Side-chain replacements in a minibinder against an archaeal aspartic protease

The target is a clan AA aspartic protease from a Candidatus Bathyarchaeota archaeon. Its binding site is built mostly from loops and strands, and the binder is a 90-residue miniprotein.

Target sequence: MAVRIKLLVECEDRKLEIIALVNSGFETETPQLLLPMTAAGRLGLSPPLGGLEQTYDTAGGPTKVWVYPEKAKVKVLAGKTTSKEVKTDIVVSPIEDEALISDMLAGELELVGEDFGKGLWRLSKEKELHQTEKPQLWK

Starting binder: MADAGAGAGDGRPLLFPHHDVRDEPIPPARLRRFLRRLFRRRGWPDLVERLDRLSDRQIERLLERLRRMARADRYAESYRDWRRLIEAVR

Predicted starting complex, target first:
Amino acid sequence: MAVRIKLLVECEDRKLEIIALVNSGFETETPQLLLPMTAAGRLGLSPPLGGLEQTYDTAGGPTKVWVYPEKAKVKVLAGKTTSKEVKTDIVVSPIEDEALISDMLAGELELVGEDFGKGLWRLSKEKELHQTEKPQLWK
Amino acid sequence: MADAGAGAGDGRPLLFPHHDVRDEPIPPARLRRFLRRLFRRRGWPDLVERLDRLSDRQIERLLERLRRMARADRYAESYRDWRRLIEAVR
């Protein structure tokens, strides 16, 4: 089962609430949030401008992305509470259609997947569980 | 030789396939290489060994299962999930 959560993403003077996939197999050395091109555009990020071109490995082969190191602050919106804010790299992908949370970002946000089979998750500081959000697909 | 790429995760980030964005075939060798990297990063060397024993035909069946799961909005997460998938295509 997929776990999707609501994030508040702040990039300079722009904010965006998005739904992002937690258990995507996105694994990184720093906290990273991968965004589709159109979502990044809402935050004022237009590759290649200001981005570092890098290659990421996928099951379908290498893919080009643009990395904006530590460009955003990200927090989880967990109903009546939020996570701490995490300074986060934004990775813009021309081929992905939903936002992906890297394993390092999930760790820094202190996310706990209580039962992925049922879409249940929480912040580590919480006792009550949240149900996964529905997918948000970007064009 | 400085960059032997030997460490866990050789430095390059992994994206598990948000699979059929292109509807293009994934060669068995490509999927095998990707999953070996994934399992190594996860600390599952025994799954790497099991993966390496699969034929290309079995890897193709694994890909078919992964795509069906993704269409149903389901993903393998745990060691047990992945072990079951590999066993299912043996």

All structures and outcomes here come from comparing computer-predicted complexes, with nothing measured. Each mutant is built on the best design so far and judged against it. Replacements always refer to the binder.

1. L15R changes a loop leucine that rests against target F26, L34, Y56 and T58 and pairs its backbone with D57. The mutant comes out behind in the prediction and has no reliable placement on the target. A charge is probably unwelcome among these largely nonpolar neighbours.

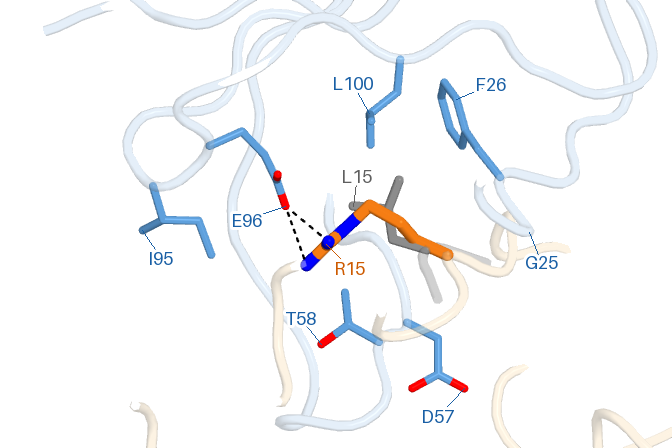
L15R near target F26, D57 and T58, with the old side chain gray, the new one orange and target residues blue. The close-ups each come from a single predicted structure, whose polar contacts are dashed; the text counts only contacts that most of the models share.

2. R12H replaces a loop arginine lying along target T55, Y56 and D57. Predicted binding is about unchanged. Histidine gives up D57, keeps the other contacts and hydrogen-bonds to the T55 backbone, perhaps an even trade.

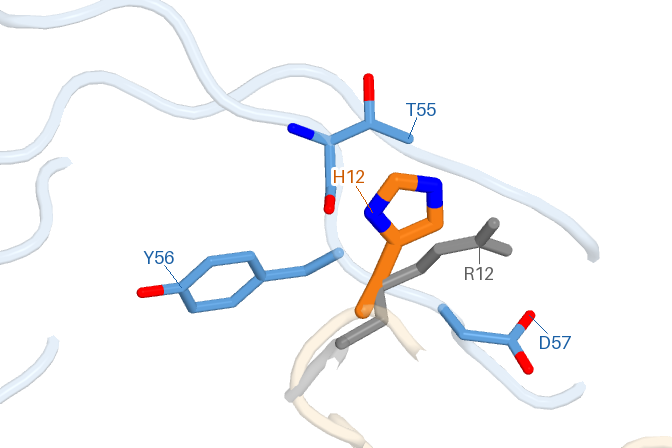
R12H beside target T55, Y56 and D57.

3. R37A + R41Y + Y75T alters a salt bridge to target D57, a helix residue grazing E27 and E29, and a loop contact with A2. The combination is predicted to weaken binding greatly, and no convincing complex forms. Losing the salt bridge may matter, but the effects cannot be separated.

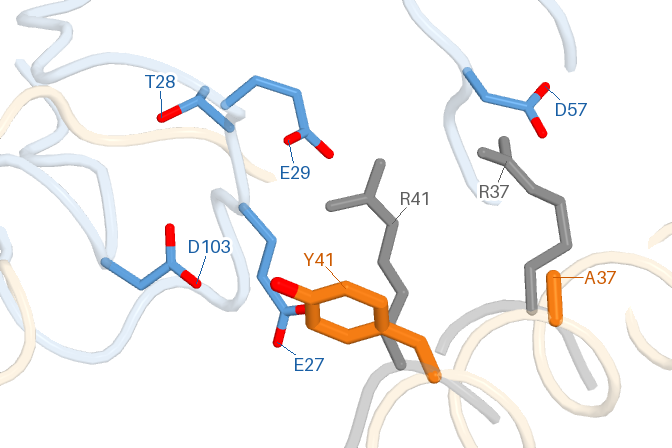
R37A and R41Y, overlaid on the earlier pose, near target E27, E29 and D57.

4. L15I + I26K + F34Y changes the leucine by target F26 and Y56, a loop isoleucine on A59 and G60, and a helix phenylalanine on D57 through A59. This mutant falls far behind in the prediction, without a dependable pose. Altered branching, added charge or the new hydroxyl could each disturb the fit.

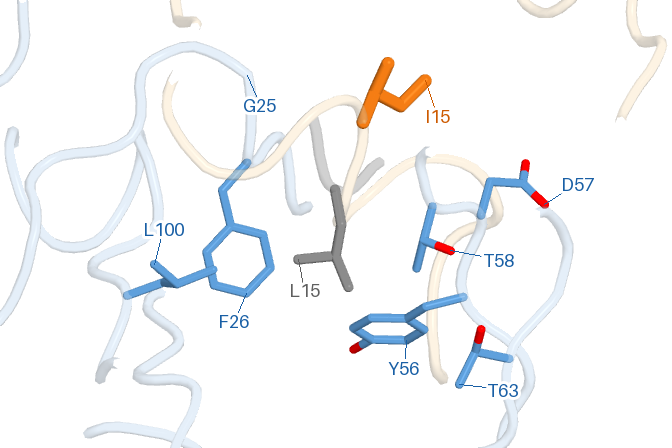
L15I among target F26, Y56 and T58.

5. L14H replaces a loop residue whose backbone hydrogen-bonds to that of target E27. The prediction puts it behind and leaves its docking uncertain. Histidine could make the same backbone bond, so the contacts do not explain the loss.

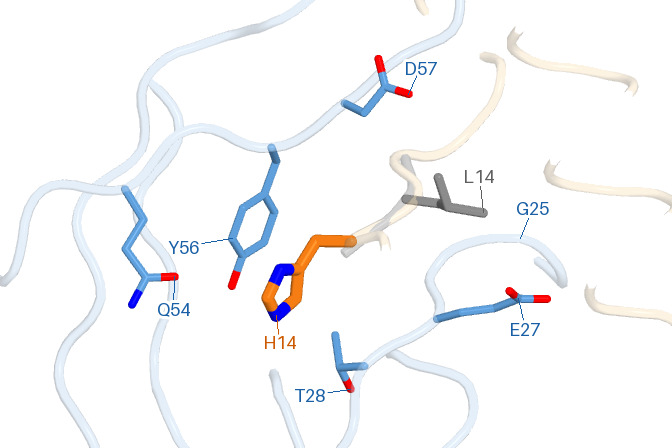
L14H near target G25, E27 and T28.

6. F16T changes the next backbone partner in this loop, which bonds to target G25. Binding is predicted to weaken, and the binder finds no settled position. The aromatic ring may help hold the loop in shape.

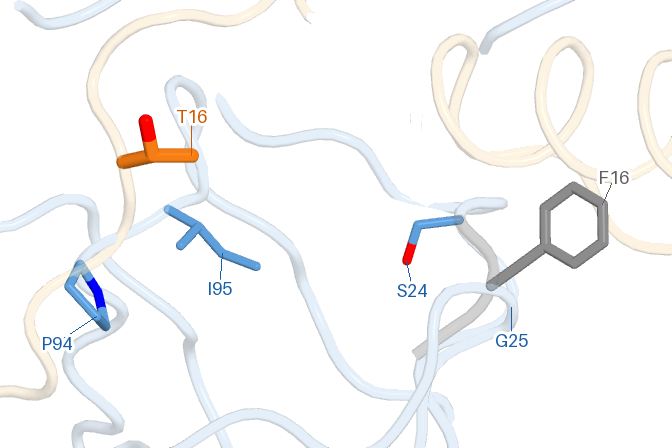
F16T, overlaid on the earlier pose, near target G25 and I95.

7. F34A removes the ring that covers target D57, T58 and A59. The mutant comes out behind in the prediction, with no trustworthy pose. Alanine is probably too small to cover that stretch.

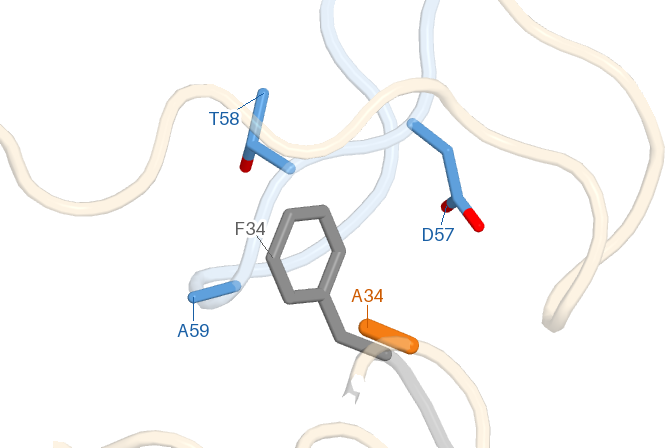
F34A, overlaid on the earlier pose, facing target D57, T58 and A59.

8. I26W + R30V + R74Y changes residues touching target A59 and G60, touching G60 and G61, and brushing M1, respectively. Weaker binding is predicted, and the complex is poorly defined. Tryptophan might crowd the glycine-rich loop, though any of the replacements could be responsible.

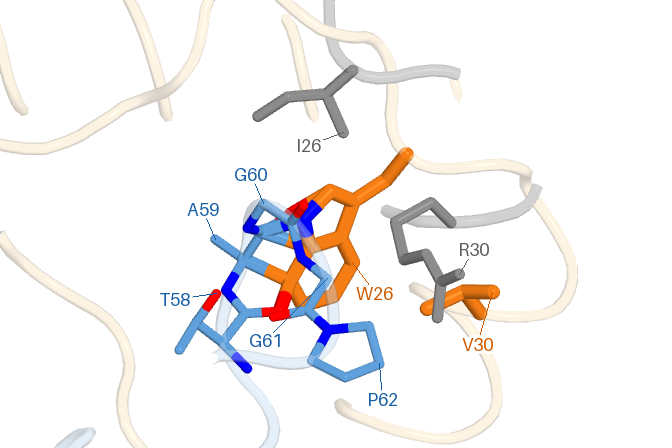
I26W and R30V by target A59, G60 and G61.

9. R12P + L14F + P17F alters the contact with target T55 through D57, the backbone partner of E27, and a proline on A59. The mutant draws about level in the prediction. P12 touches only target Y56, F14 keeps its backbone bond, and F17 has no lasting contact. These positions seem to allow some variety, and the original design stays.

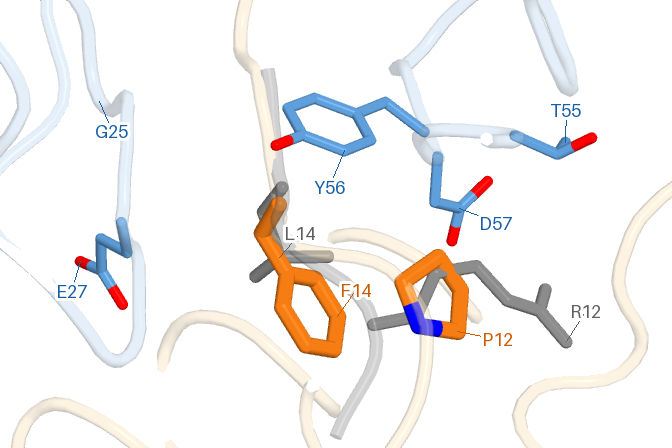
R12P and L14F near target E27, Y56 and D57.

10. R30L replaces the helix arginine lying against target G60 and G61. Predicted binding weakens sharply, and no reliable pose emerges. Glycines expose their polar backbone, which may be poorly served by a side chain unable to hydrogen-bond.

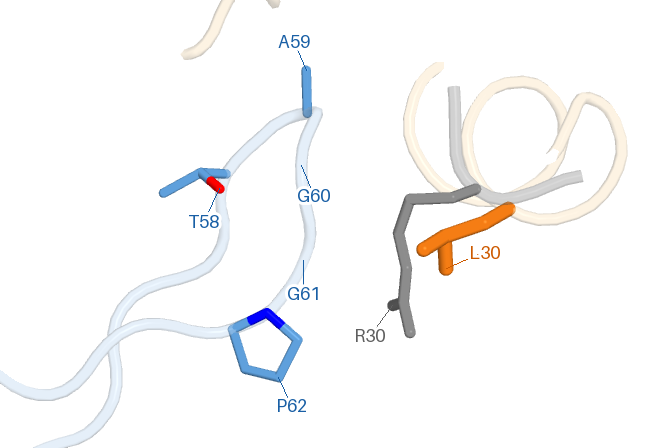
R30L, overlaid on the earlier pose, by target G60 and G61.

11. D73Q changes a loop aspartate that forms a salt bridge with target R4 and a backbone bond with A2. It comes out behind in the prediction, its placement unresolved. Neutral glutamine cannot supply the charge pairing, a likely cause.

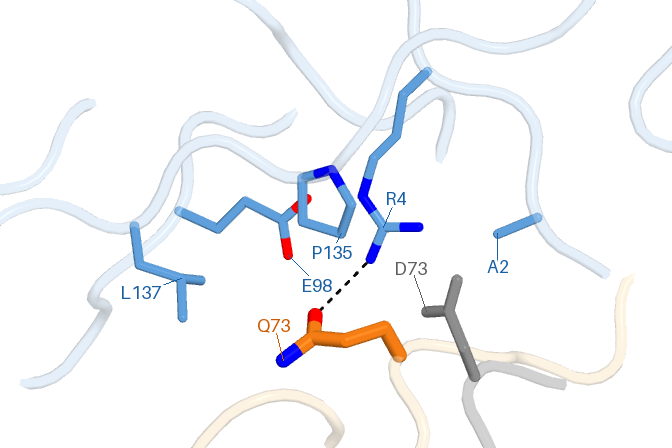
D73Q near target A2 and R4.

12. E77Y replaces a loop glutamate resting on target F116. This is predicted to strengthen binding. Tyrosine keeps F116 and also reaches target V22 and S24, while binder F16 gains a hydrogen bond to the target at N23. An aromatic ring likely suits this partly nonpolar patch better than a carboxylate. E77Y is carried forward.

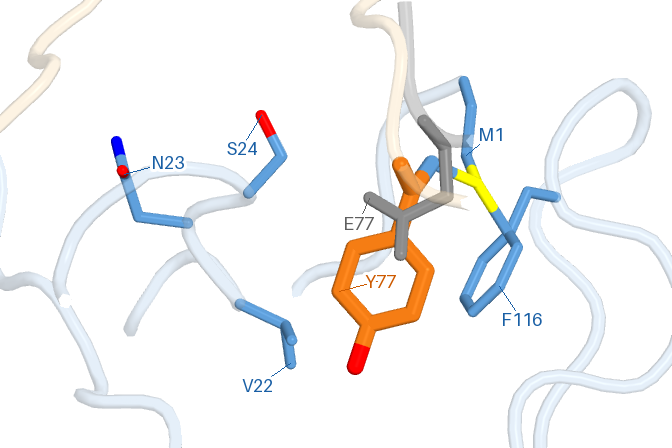
E77Y among target V22, S24 and F116.

13. P17L changes a proline that now lies against target E96. The prediction barely moves. Leucine makes no persistent contact, suggesting that this touch contributes little, and proline stays.

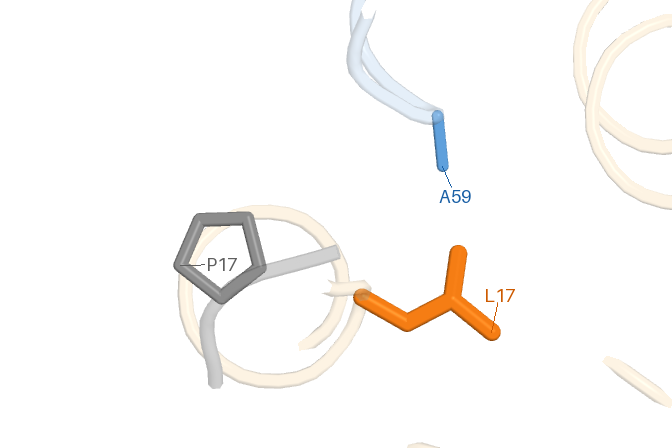
P17L near target A59, with the old binder overlaid on the new pose.

14. R12Q + R41H + D81I alters an arginine on target T55 and D57, another now salt-bridged to E29 and touching E27 and T28, and a helix aspartate with no stable target contact. The mutant lands far behind in the prediction and lacks a credible pose. Removing positive charge beside acidic residues is one possible, unisolated cause.

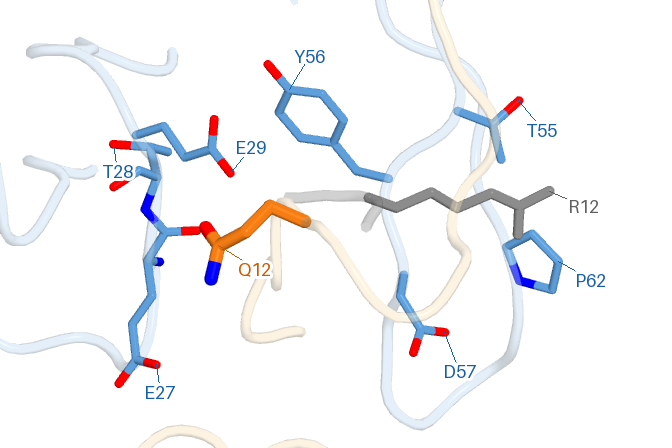
R12Q near target T55, Y56 and D57.

15. H18P replaces a histidine in the first helix that only skims target L21, N23 and E98. The mutant comes out ahead in the prediction. Proline settles against target L21 and L100, and binder L15 gains a backbone bond to A59, although R12 loses contacts. The compact nonpolar ring probably suits the leucines and may steady the start of the helix. H18P joins the best design so far.

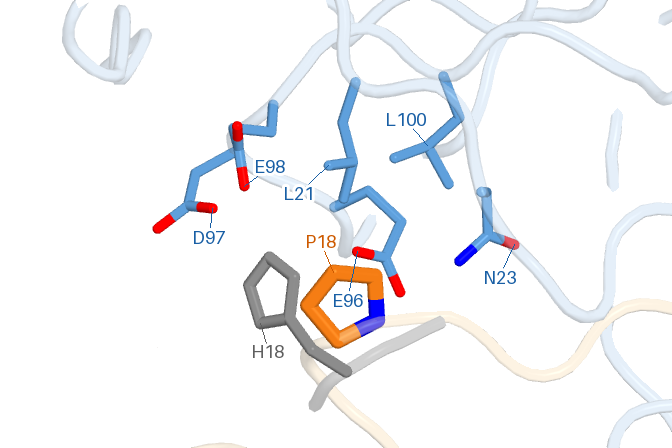
H18P near target L21, N23 and L100.

16. P17A + D23N + R30N changes the proline on target E96, a helix aspartate without a regular target partner, and the arginine along A59 through G61. Together they are predicted to strengthen binding. A17 still touches target E96, binder N23 remains unengaged, and N30 hydrogen-bonds to the target G60 backbone. Elsewhere, binder R12 regains T55 and D57, while P18 loses L21. The G60 bond fits a preference for polarity at position 30, but no replacement earns separate credit. All three are kept.

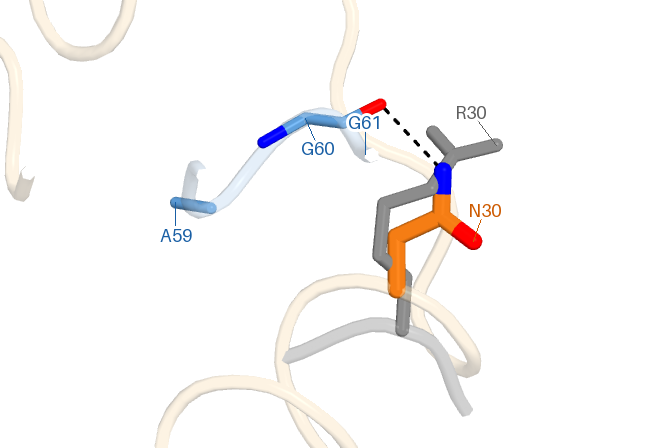
R30N beside target A59, G60 and G61.

17. G9W + L15Y + A76L changes a glycine barely reaching target D57, the leucine against F26, L34, Y56 and T58, and an alanine whose backbone bonds to S24. The prediction places this mutant far behind. W9 contacts target E27 through E29, Y15 adds T63, L100 and a hydrogen bond to E96, and L76 keeps its bond. However, binder N30 loses its packing on G60 and L31 its backbone bond to A59. Added bulk may displace their helix, though the responsible replacement is unknown.

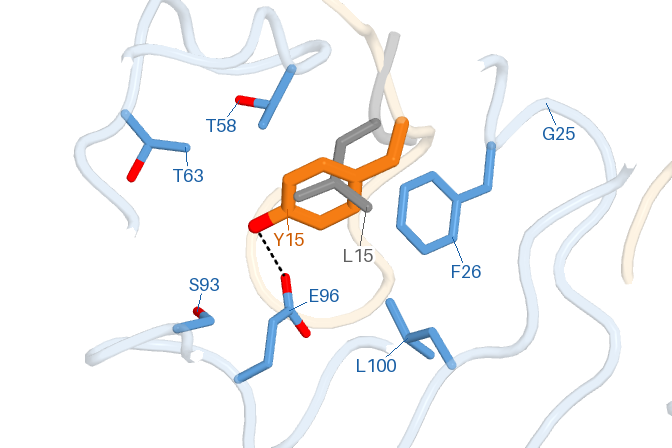
L15Y among target F26, T58, E96 and L100.

18. D81W replaces a helix aspartate that has no consistent contact with the target. Binding is predicted to weaken greatly. Tryptophan finds no partner either; binder L31 loses its bond to target A59, while D20 gains one to T58. These shifts do not readily explain so large an effect.

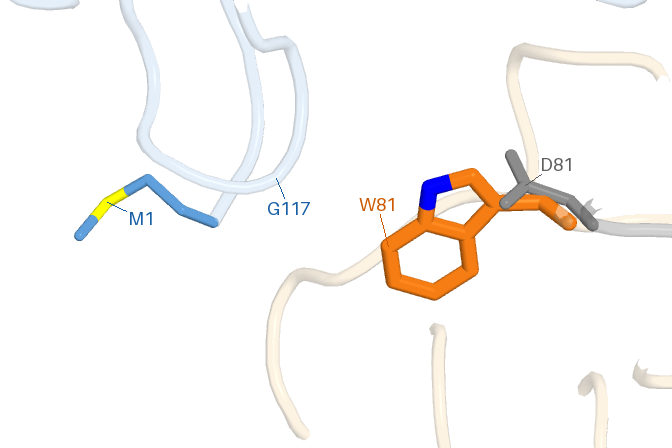
D81W near target M1 and G117.

The best design overall carries P17A + H18P + D23N + R30N + E77Y. It comes out far ahead of the start in the prediction, with a confidently modelled interface.

Final binder: MADAGAGAGDGRPLLFAPHDVRNEPIPPANLRRFLRRLFRRRGWPDLVERLDRLSDRQIERLLERLRRMARADRYAYSYRDWRRLIEAVR

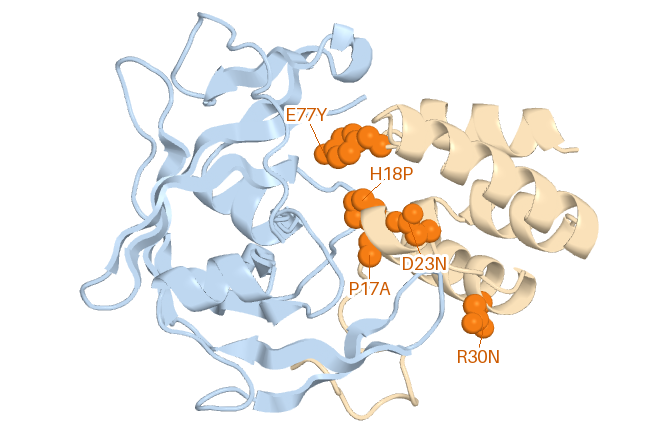
The final complex, with the target pale blue, the binder pale orange and side chains that differ from the start as orange spheres.

The predictions favor a binder whose loop at 13 to 16 bonds through its backbone to target G25, E27 and D57, with leucine at 15 against F26, L34 and Y56. They favor phenylalanine at 16 and 34, proline at 18 against target L100, and tyrosine at 77 against F116. Position 30 appears to need a polar side chain beside the target's glycines. Complementary charges surround these contacts: binder D73 pairs with target R4, and arginines including R37, R41 and R42 meet D57, E29 and E27, although only D73 is tested alone.

Positions 12 and 17 look more forgiving. The predictions argue against arginine at 15, histidine at 14, leucine at 30, smaller side chains at 16 or 34, and loss of the charge at 73. They also disfavor tryptophan at 81, even though that position makes no steady contact with the target.